# Nanobody substitutions at the surface of a TfoX/Sxy family protein

The target is a bacterial TfoX/Sxy family protein.

Target sequence: MPYNEALAEKVRRALAGTEGLTEKKMFGGVAFLVDGAMCVGVDKDDLIVRCAKEETDALLAQEGVREFDLYGGRPMKGWLLLGPEATGTAAGFTAWIDFARGQALRPQKSAGRRPKTP

Starting nanobody, numbered sequentially along the chain: QVQLVESGGGLVQAGGSLRLSCAASESISNFYAMGWFRQAPGPEREFVATIYISDGETYYRNSVKGRFTISRDNAKNTVYLQMNNMKPEDTAVYYCAALRLSANGVGFFDEYWGQGTQVTVSS

Predicted starting complex, target first:
């Protein structure tokens, strides 16, 4: 399924200047990554973002936030699908882009930046 | 490198059956999911069927439910698509796909595709 190219361009502009930003093709859509970490995906008219697995159910209660599934299968905890009700206003779009950038910019804690000296 | 090799395509009469195979170059237990997509003349590749490798749960495009069955054989590193009661609209190039979760959980999926196998259903 083709993705909304205007929406993808809007995301691209909103993320412009983010260090380490790359784009990757995905199943008829596009993903924007920051240093290899998923930031925002665009599939049709929806955005795909990550969240903490334990926050998934609470975030799903927000308007326009739906379960993300791959291939129309089972929902995936830690991933959200954001429809036009969530992202169709400037305020909503900006808020979700900021949320997604924050998720992608956090370093993976298990990788540690300071090695432990015995 | 992960390689996926499809086989089993060909010509079949309407109402007939074919079985597609997708052999992976490594253990399929390393994947999160495997599935089948197809591309008829036109711009879009469409979802057909998915199997989640860890528990064997399956999902299907509505137009193929009850006619197609996806399955796996972990020992042979192979996923199958049994296609029964085939219709002319099933004519397409069928692609096997496999998805692996990124190693550290912060990236997207790594996806691997086969080269495709032609399936033609004559009336």
């Amino acid at each position: 399924m083709p993705y909304n190219e205007a929406l993808a361009e809007k995301v691209r502009r909103a993320l412009a200047g983010t260090e380490g930003l790359t784009e990757k093709k995905m199943f008829g859509g596009v993903a924007f990554l920051v240093d290899g970490a998923m930031c925002v995906g665009v599939d049709k008219d929806d955005l795909i973002v990550r969240c903490a697995k334990e926050e998934t159910d609470a975030l799903l209660a927000q308007e326009g936030v739906r379960e993300f599934d791959l291939y129309g299968g089972r929902p995936m905890k830690g991933w959200l699908l954001l429809g036009p009700e969530a992202t169709g206003t400037a305020a909503g779009f900006t808020a979700w882009i900021d949320f997604a950038r924050g998720q992608a910019l956090r370093p993976q804690k298990s990788a540690g930046r300071r090695p432990k000296t015995p | 490198q992960v390689q996926l090799v499809e086989s089993g395509g060909g010509l079949v009469q309407a109402g007939g059956s074919l079985r597609l195979s997708c052999a992976a170059s490594e253990s399929i237990s390393n994947f999160y999911a495997m599935g089948w997509f197809r591309q008829a003349p036109g711009p879009e590749r469409e979802f057909v069927a998915t199997i989640y490798i860890s528990d064997g749960e399956t999902y299907y495009r509505n137009s193929v439910k009850g006619r197609f069955t996806i399955s796996r054989d972990n020992a042979k590193n192979t996923v199958y698509l049994q296609m029964n009661n085939m219709k002319p609209e099933d004519t397409a190039v069928y692609y096997c796909a496999a998805l692996r979760l990124s190693a550290n959980g912060v990236g997207f999926f790594d996806e691997y595709w086969g080269q495709g196998t032609q399936v033609t259903v004559s009336s």

Every structure and every effect on binding described here comes from a computer prediction, with nothing measured.

## The CDR2 and CDR3 contacts

Trial 1 makes four substitutions in the starting nanobody: Y to R at position 52, S to Q at 54, F to L at 109 and E to V at 111. In CDR2, Y52 lies against the target's G73 and R74 and hydrogen bonds to the backbone of L70 and R74, while S54 only grazes R74. In CDR3, F109 rests on the target's L70 and M76 and bonds to K24 through its own backbone, and E111 touches the target's F27.

Predicted binding is weaker, with no reliable pose for the complex. An arginine beside the target's R74 may bring charge repulsion, but the four effects cannot be separated.

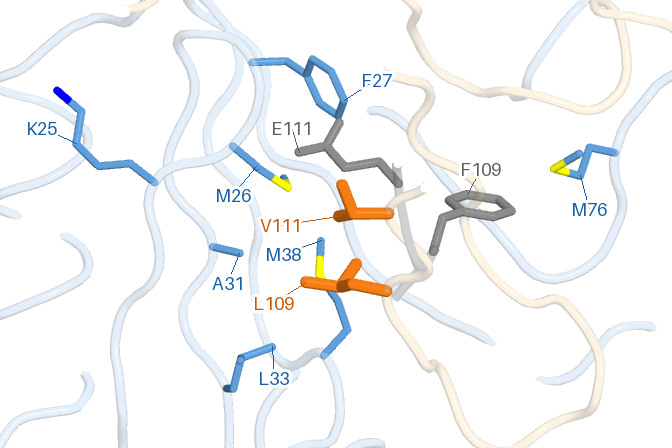
F to L at position 109 and E to V at 111 near the target's M26, F27 and M76, with old side chains gray, new ones orange and target residues blue. Here and below, any dashes link polar atoms that lie close in one sampled model; some don't hold up in repeat predictions, and the text doesn't count them.

Trial 2 changes I to W at position 53 and V to F at 106. I53 has no lasting contact with the target. V106 sits on the target's A37 and forms a backbone-to-backbone hydrogen bond with M38.

The pair weakens predicted binding and leaves the nanobody's placement uncertain. Either large ring might be hard to accommodate, though there are no dependable contacts to show it.

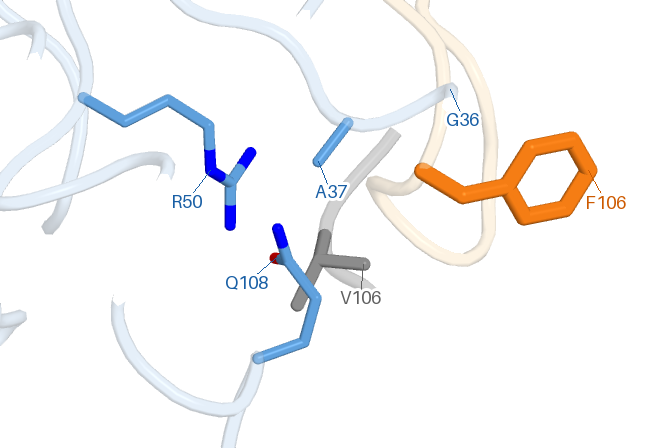
V to F at position 106, with the target's G36, A37, R50 and Q108.

Trial 3 combines S to R at position 54 with F to E at 108. S54 is at the fringe of the target's R74, whereas F108 nestles among the target's M26, M38 and W79.

Binding is predicted to be weaker, and no convincing complex emerges. Placing a carboxylate among methionines and a tryptophan is probably costly, because it gives up water without finding a charge partner. The new arginine near the target's R74 could also contribute.

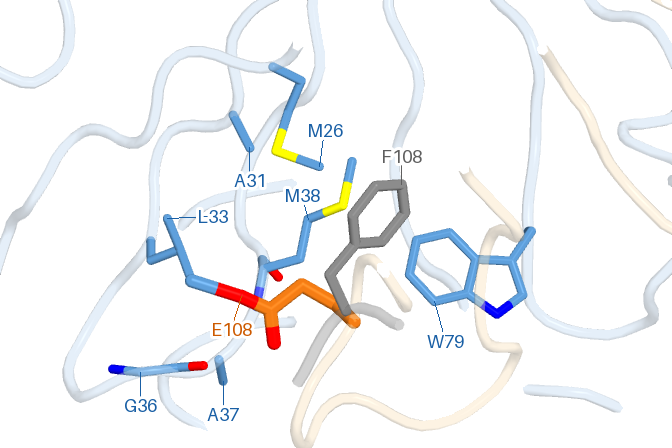
F to E at position 108, with the target's M26, L33, M38 and W79.

Trial 4 substitutes L to R at position 99 and G to V at 107. L99 leans on the target's L70 and Y71, and G107 brushes its G36, A37, M38 and W79.

Predicted binding weakens, again without a trustworthy pose. Both substitutions add bulk close to the target, and valine also restricts backbone angles that glycine allows, so either could disturb CDR3.

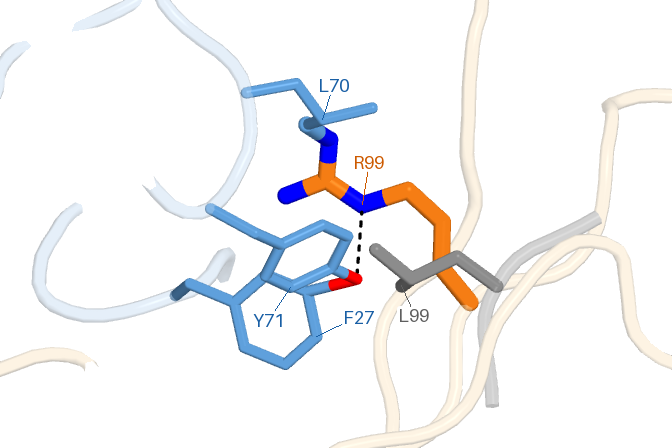
L to R at position 99, with the target's F27, L70 and Y71.

Trial 5 changes Y to P at position 59, L to M at 99, F to Y at 108 and E to D at 111. On the target, Y59 covers G73 and R74, L99 meets L70 and Y71, F108 meets M26, M38 and W79, and E111 touches F27.

The result is weaker predicted binding and an unresolved pose. Proline removes a ring and a backbone hydrogen bond donor, which makes it a plausible cause, but the milder substitutions remain suspects too. The starting sequence is still the working design.

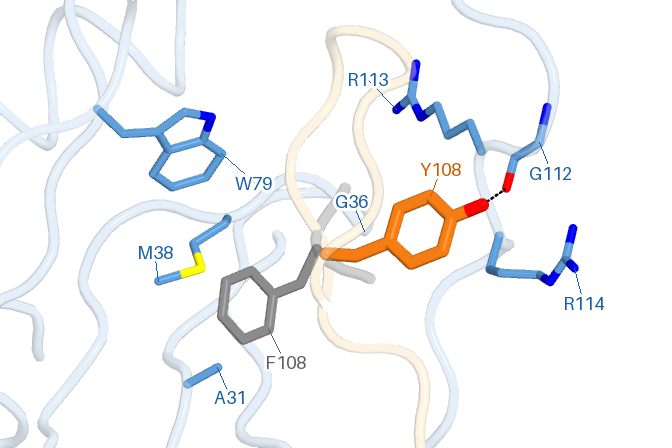
F to Y at position 108, with the target's A31, G36, M38 and W79.

## CDR3 beside the target's M38 and W79

Trial 6 makes one substitution, F to W at position 108, where the phenyl ring contacts the target's M26, M38 and W79.

Predicted binding is stronger. W108 keeps those partners and also reaches the target's F68 and L70, so the larger ring appears to fill a hydrophobic pocket more completely. The nanobody's N104 gains a hydrogen bond to the backbone of the target's G36, and its V106 and E57 settle against the target's R50 and R74, respectively. The nanobody's T50 loses contact with Y71, and its F109 loses the bond to K24. W108 enters the working design.

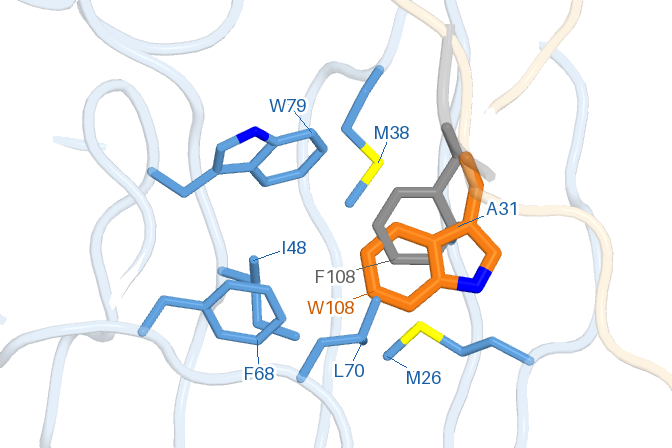
F to W at position 108, with the target's M26, M38, F68, L70 and W79.

Trial 7 changes V to R at position 106. The valine now touches the target's A37 and R50, alongside its backbone bond to M38.

Predicted binding is essentially unchanged. R106 retains A37 and the M38 bond, its backbone bonds to the target's R50, and its side chain bonds to the backbone of the target's A104. The M38 bond involves only main-chain atoms, which may explain why such different side chains both fit. The working design keeps valine.

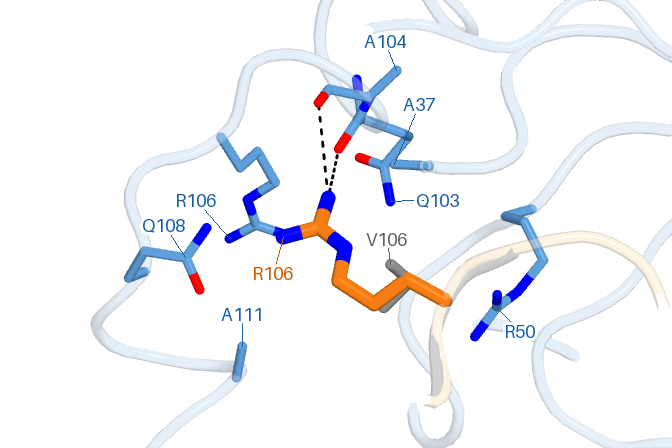
V to R at position 106, with the target's A37, R50, A104 and Q108.

## CDR2 and the target loop from L70 to R74

Trial 8 shortens an acidic side chain, E to D at position 57. E57 lies along the target's R74 and forms a salt bridge with it.

There is little difference in predicted binding. D57 hardly reaches R74, so this salt bridge seems dispensable, perhaps because the nanobody's D55 also pairs with that arginine. The substitution is not kept.

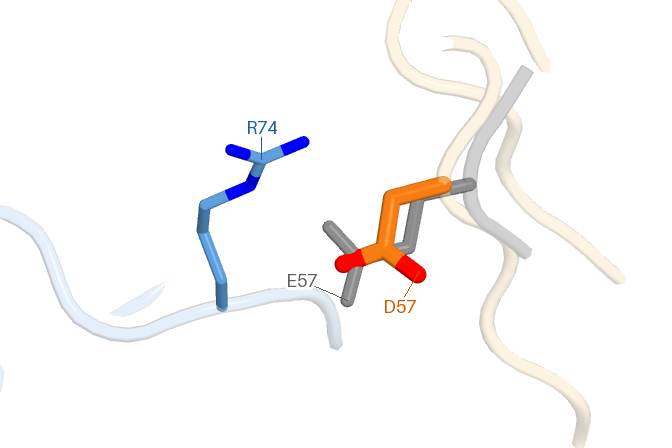
E to D at position 57, with the target's R74.

Trial 9 pairs Y to F at position 59 with L to A at 99. Y59 lies over the target's G73 and R74, and L99 presses on its L70 and Y71.

Predicted binding becomes much stronger. F59 has the same partners as the tyrosine, while A99 touches only Y71. The nanobody's Y32 now reaches the target's L70, its T50 returns to Y71, and its E44 meets the target's K44, although V106 leaves R50. A smaller residue at 99 may let the target loop seat more closely, but this trial alone cannot divide the credit. Both substitutions join the working design.

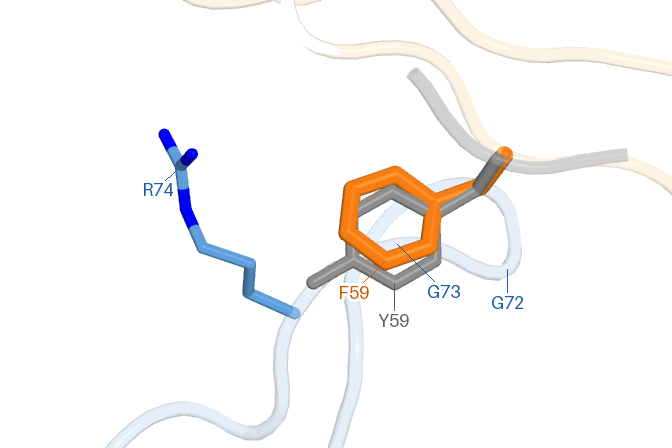
Y to F at position 59, with the target's G72, G73 and R74.

Trial 10 changes Y to L at position 52. The tyrosine rests on the target's G73 and R74 and hydrogen bonds to the R74 backbone.

This makes predicted binding much weaker. L52 still touches R74 but loses G73 and the hydrogen bond, and farther away the nanobody's E111 loses its hold on the target's F27. The loop seems to need tyrosine's flat ring, its hydroxyl or both, and leucine offers neither. Y52 stays.

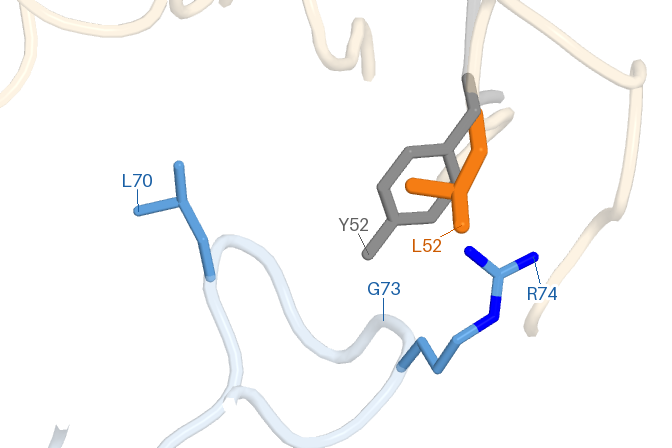
Y to L at position 52, with the target's L70, G73 and R74.

## CDR1 and CDR3 around the target's L70 and M76

Trial 11 enlarges a ring, F to W at position 109. In the working design, F109 contacts the target's L70, M76 and W79.

Binding is predicted to be much weaker. W109 trades M76 for the target's F68, which neighboring W108 no longer touches. The nanobody also loses the hydrogen bonds from N104 to G36 and from V106 to M38. The two tryptophans probably compete for space and displace CDR3, so an enlargement that suits one position need not suit the next. F109 is retained.

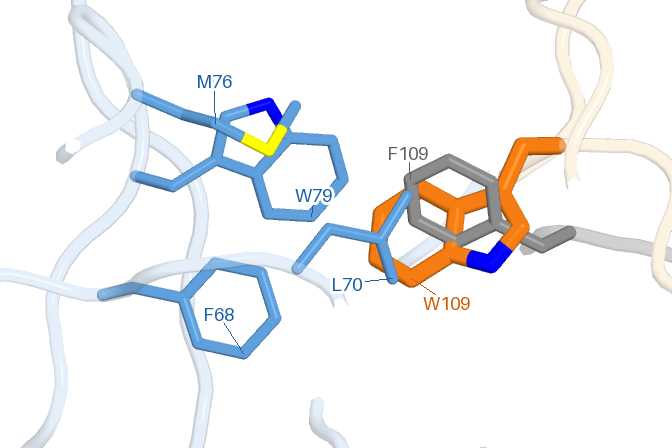
F to W at position 109, with the target's F68, L70, M76 and W79.

Trial 12 changes Y to W at position 32, A to V at 33, L to R at 101 and V to R at 106. In CDR1, Y32 touches the target's L70 and A33 skims Y71. L101 has no stable partner, and V106 contacts the target's A37 and P107 while bonding to the M38 backbone.

Together they strengthen predicted binding. W32 spans L70 and M76, V33 sits properly against Y71, and R101 just reaches M76. R106 keeps A37 and the M38 bond and exchanges P107 for Q108, while the nanobody's E111 loses a contact with M26. Fuller hydrophobic packing by CDR1 is a reasonable explanation, since R106 alone made little difference earlier, but neither CDR1 substitution is tested separately. All four are carried forward.

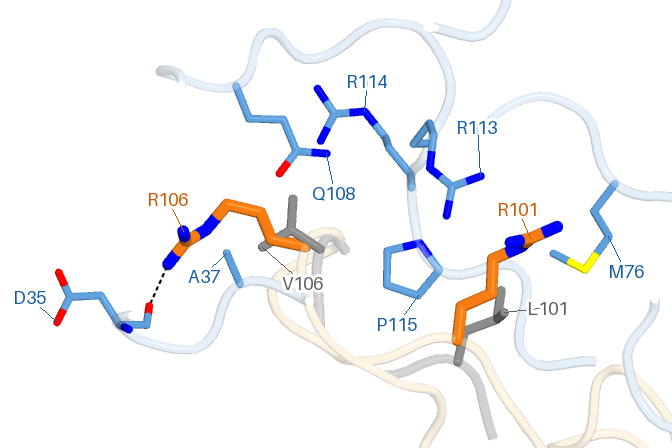
V to R at position 106 and L to R at 101, with the target's A37, M76 and Q108.

## Positions 59 and 101 and their surroundings

Trial 13 makes F to Y at position 59 and R to P at 101. F59 covers the target's G73 and R74, and R101 has only its glancing contact with M76.

Predicted binding stays about level. Y59 keeps both partners, P101 makes no persistent contact, and the nanobody's R45 loses a hydrogen bond to the backbone of the target's F27. The arginine at 101 apparently contributes little. Neither substitution is adopted.

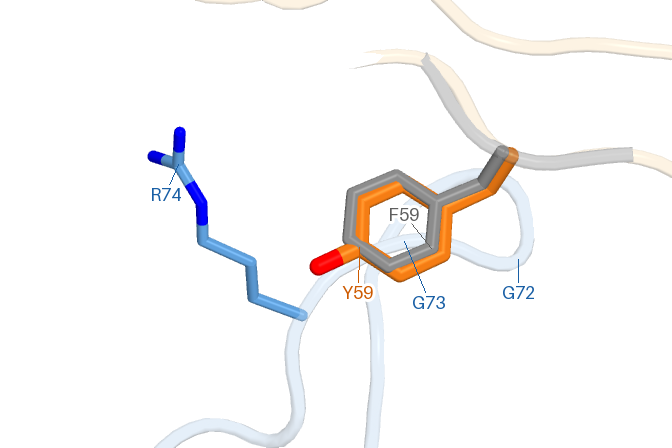
F to Y at position 59, with the target's G72, G73 and R74.

Trial 14 tests F to Y at position 59 alone, on the same ring that faces the target's G73 and R74.

Predicted binding barely moves. The ring's contacts persist, and the bond from the nanobody's R45 to F27 again disappears. The hydroxyl seems unimportant here, which points to A99 as the likelier source of the gain in trial 9, although the surrounding sequence has since changed. The working design keeps F59.

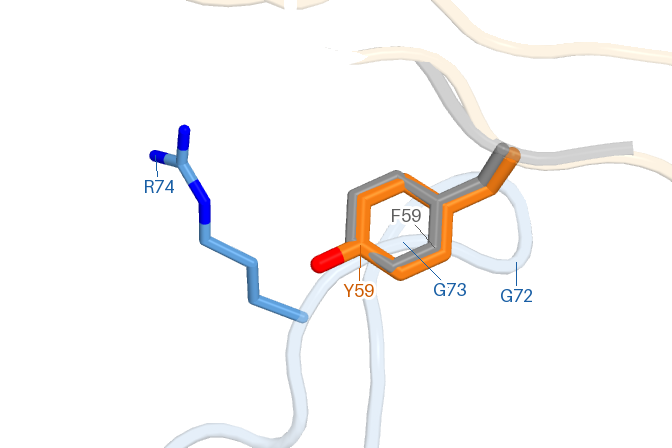
F to Y at position 59, shown beside the target's G72, G73 and R74.

Trial 15 changes T to L at position 50, F to I at 59, R to K at 101 and R to K at 106. T50 touches the target's Y71 and hydrogen bonds to its backbone, and F59 lies on G73 and R74. R101 grazes the target's M76, while R106 contacts A37 and Q108 and bonds to the M38 backbone.

Predicted binding is far weaker, and the complex has no credible pose. The lysines preserve charge at positions that have tolerated other residues, so suspicion falls more on the lost hydroxyl and added bulk at 50 or the lost ring at 59. None is isolated, and all four are dropped.

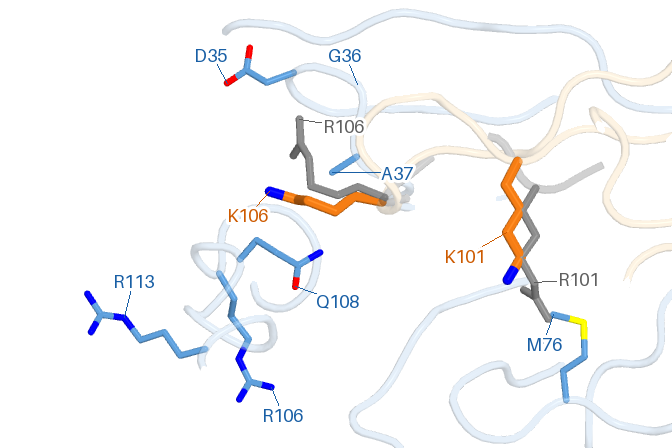
R to K at positions 106 and 101, with the target's A37, M76 and Q108.

Trial 16 combines E to W at position 57 with R to T at 101. E57 forms a salt bridge with the target's R74, and R101 sits at the edge of M76.

The pair leaves predicted binding about where it was. W57 lies against R74 without the salt bridge. T101 hydrogen bonds with the target's R114 and P115 and touches P115, T117 and P118, and the nanobody's W32 also reaches P118. These contacts involve the target's C-terminal tail, which may be too mobile to give much benefit. Neither substitution is kept.

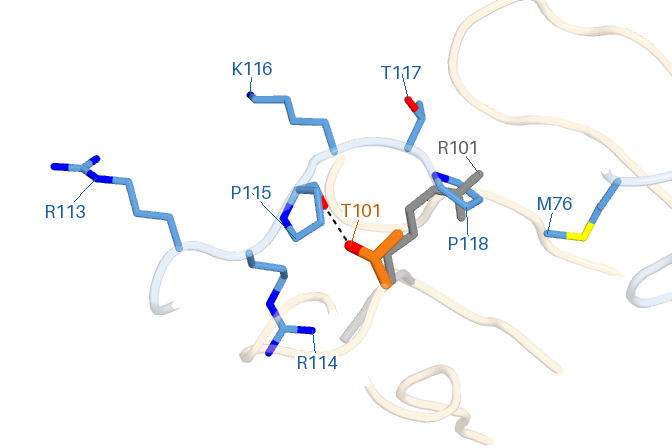
R to T at position 101, with the target's M76, R114, P115, T117 and P118.

## The interface as a whole

The best design is the one from trial 12, with a confidently modelled interface and much stronger predicted binding than the start. It carries W32, V33, F59, A99, R101, R106 and W108.

Final sequence: QVQLVESGGGLVQAGGSLRLSCAASESISNFWVMGWFRQAPGPEREFVATIYISDGETFYRNSVKGRFTISRDNAKNTVYLQMNNMKPEDTAVYYCAAARRSANGRGWFDEYWGQGTQVTVSS

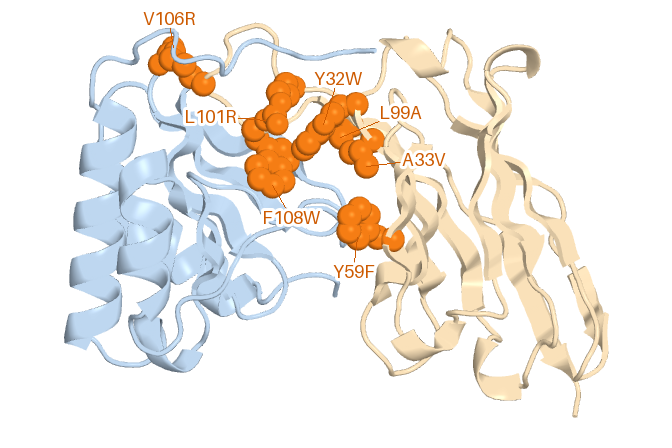
The whole final complex, with the target pale blue, the nanobody pale orange and side chains that differ from the start as orange spheres.

The predictions favor a binder that fills the target's hydrophobic pocket around M26, M38, F68, L70 and W79 with tryptophan at 108, and keeps phenylalanine beside it at 109. They also favor close packing around the target's Y71, with a small residue at 99, as part of a set that includes the nanobody's V33 and T50, while W32 covers L70 and M76. The target's G73 and R74 are best met by tyrosine at 52, with either phenylalanine or tyrosine at 59.

Other contacts run through the modelled interface without being tested individually. The nanobody's F37, E111 and W113 surround the target's F27, and its D55 and D110 pair with R74 and K24. Positions 57, 101 and 106 accept varied side chains, with the backbone bond from 106 to the target's M38 preserved in the tolerated variants.

The clearest things to avoid are leucine at 52 and tryptophan at 109. With less certainty, because they appear only in combinations, the predictions also disfavor charge at 99 or 108, a bulky nonpolar residue at 50 and loss of the ring at 59.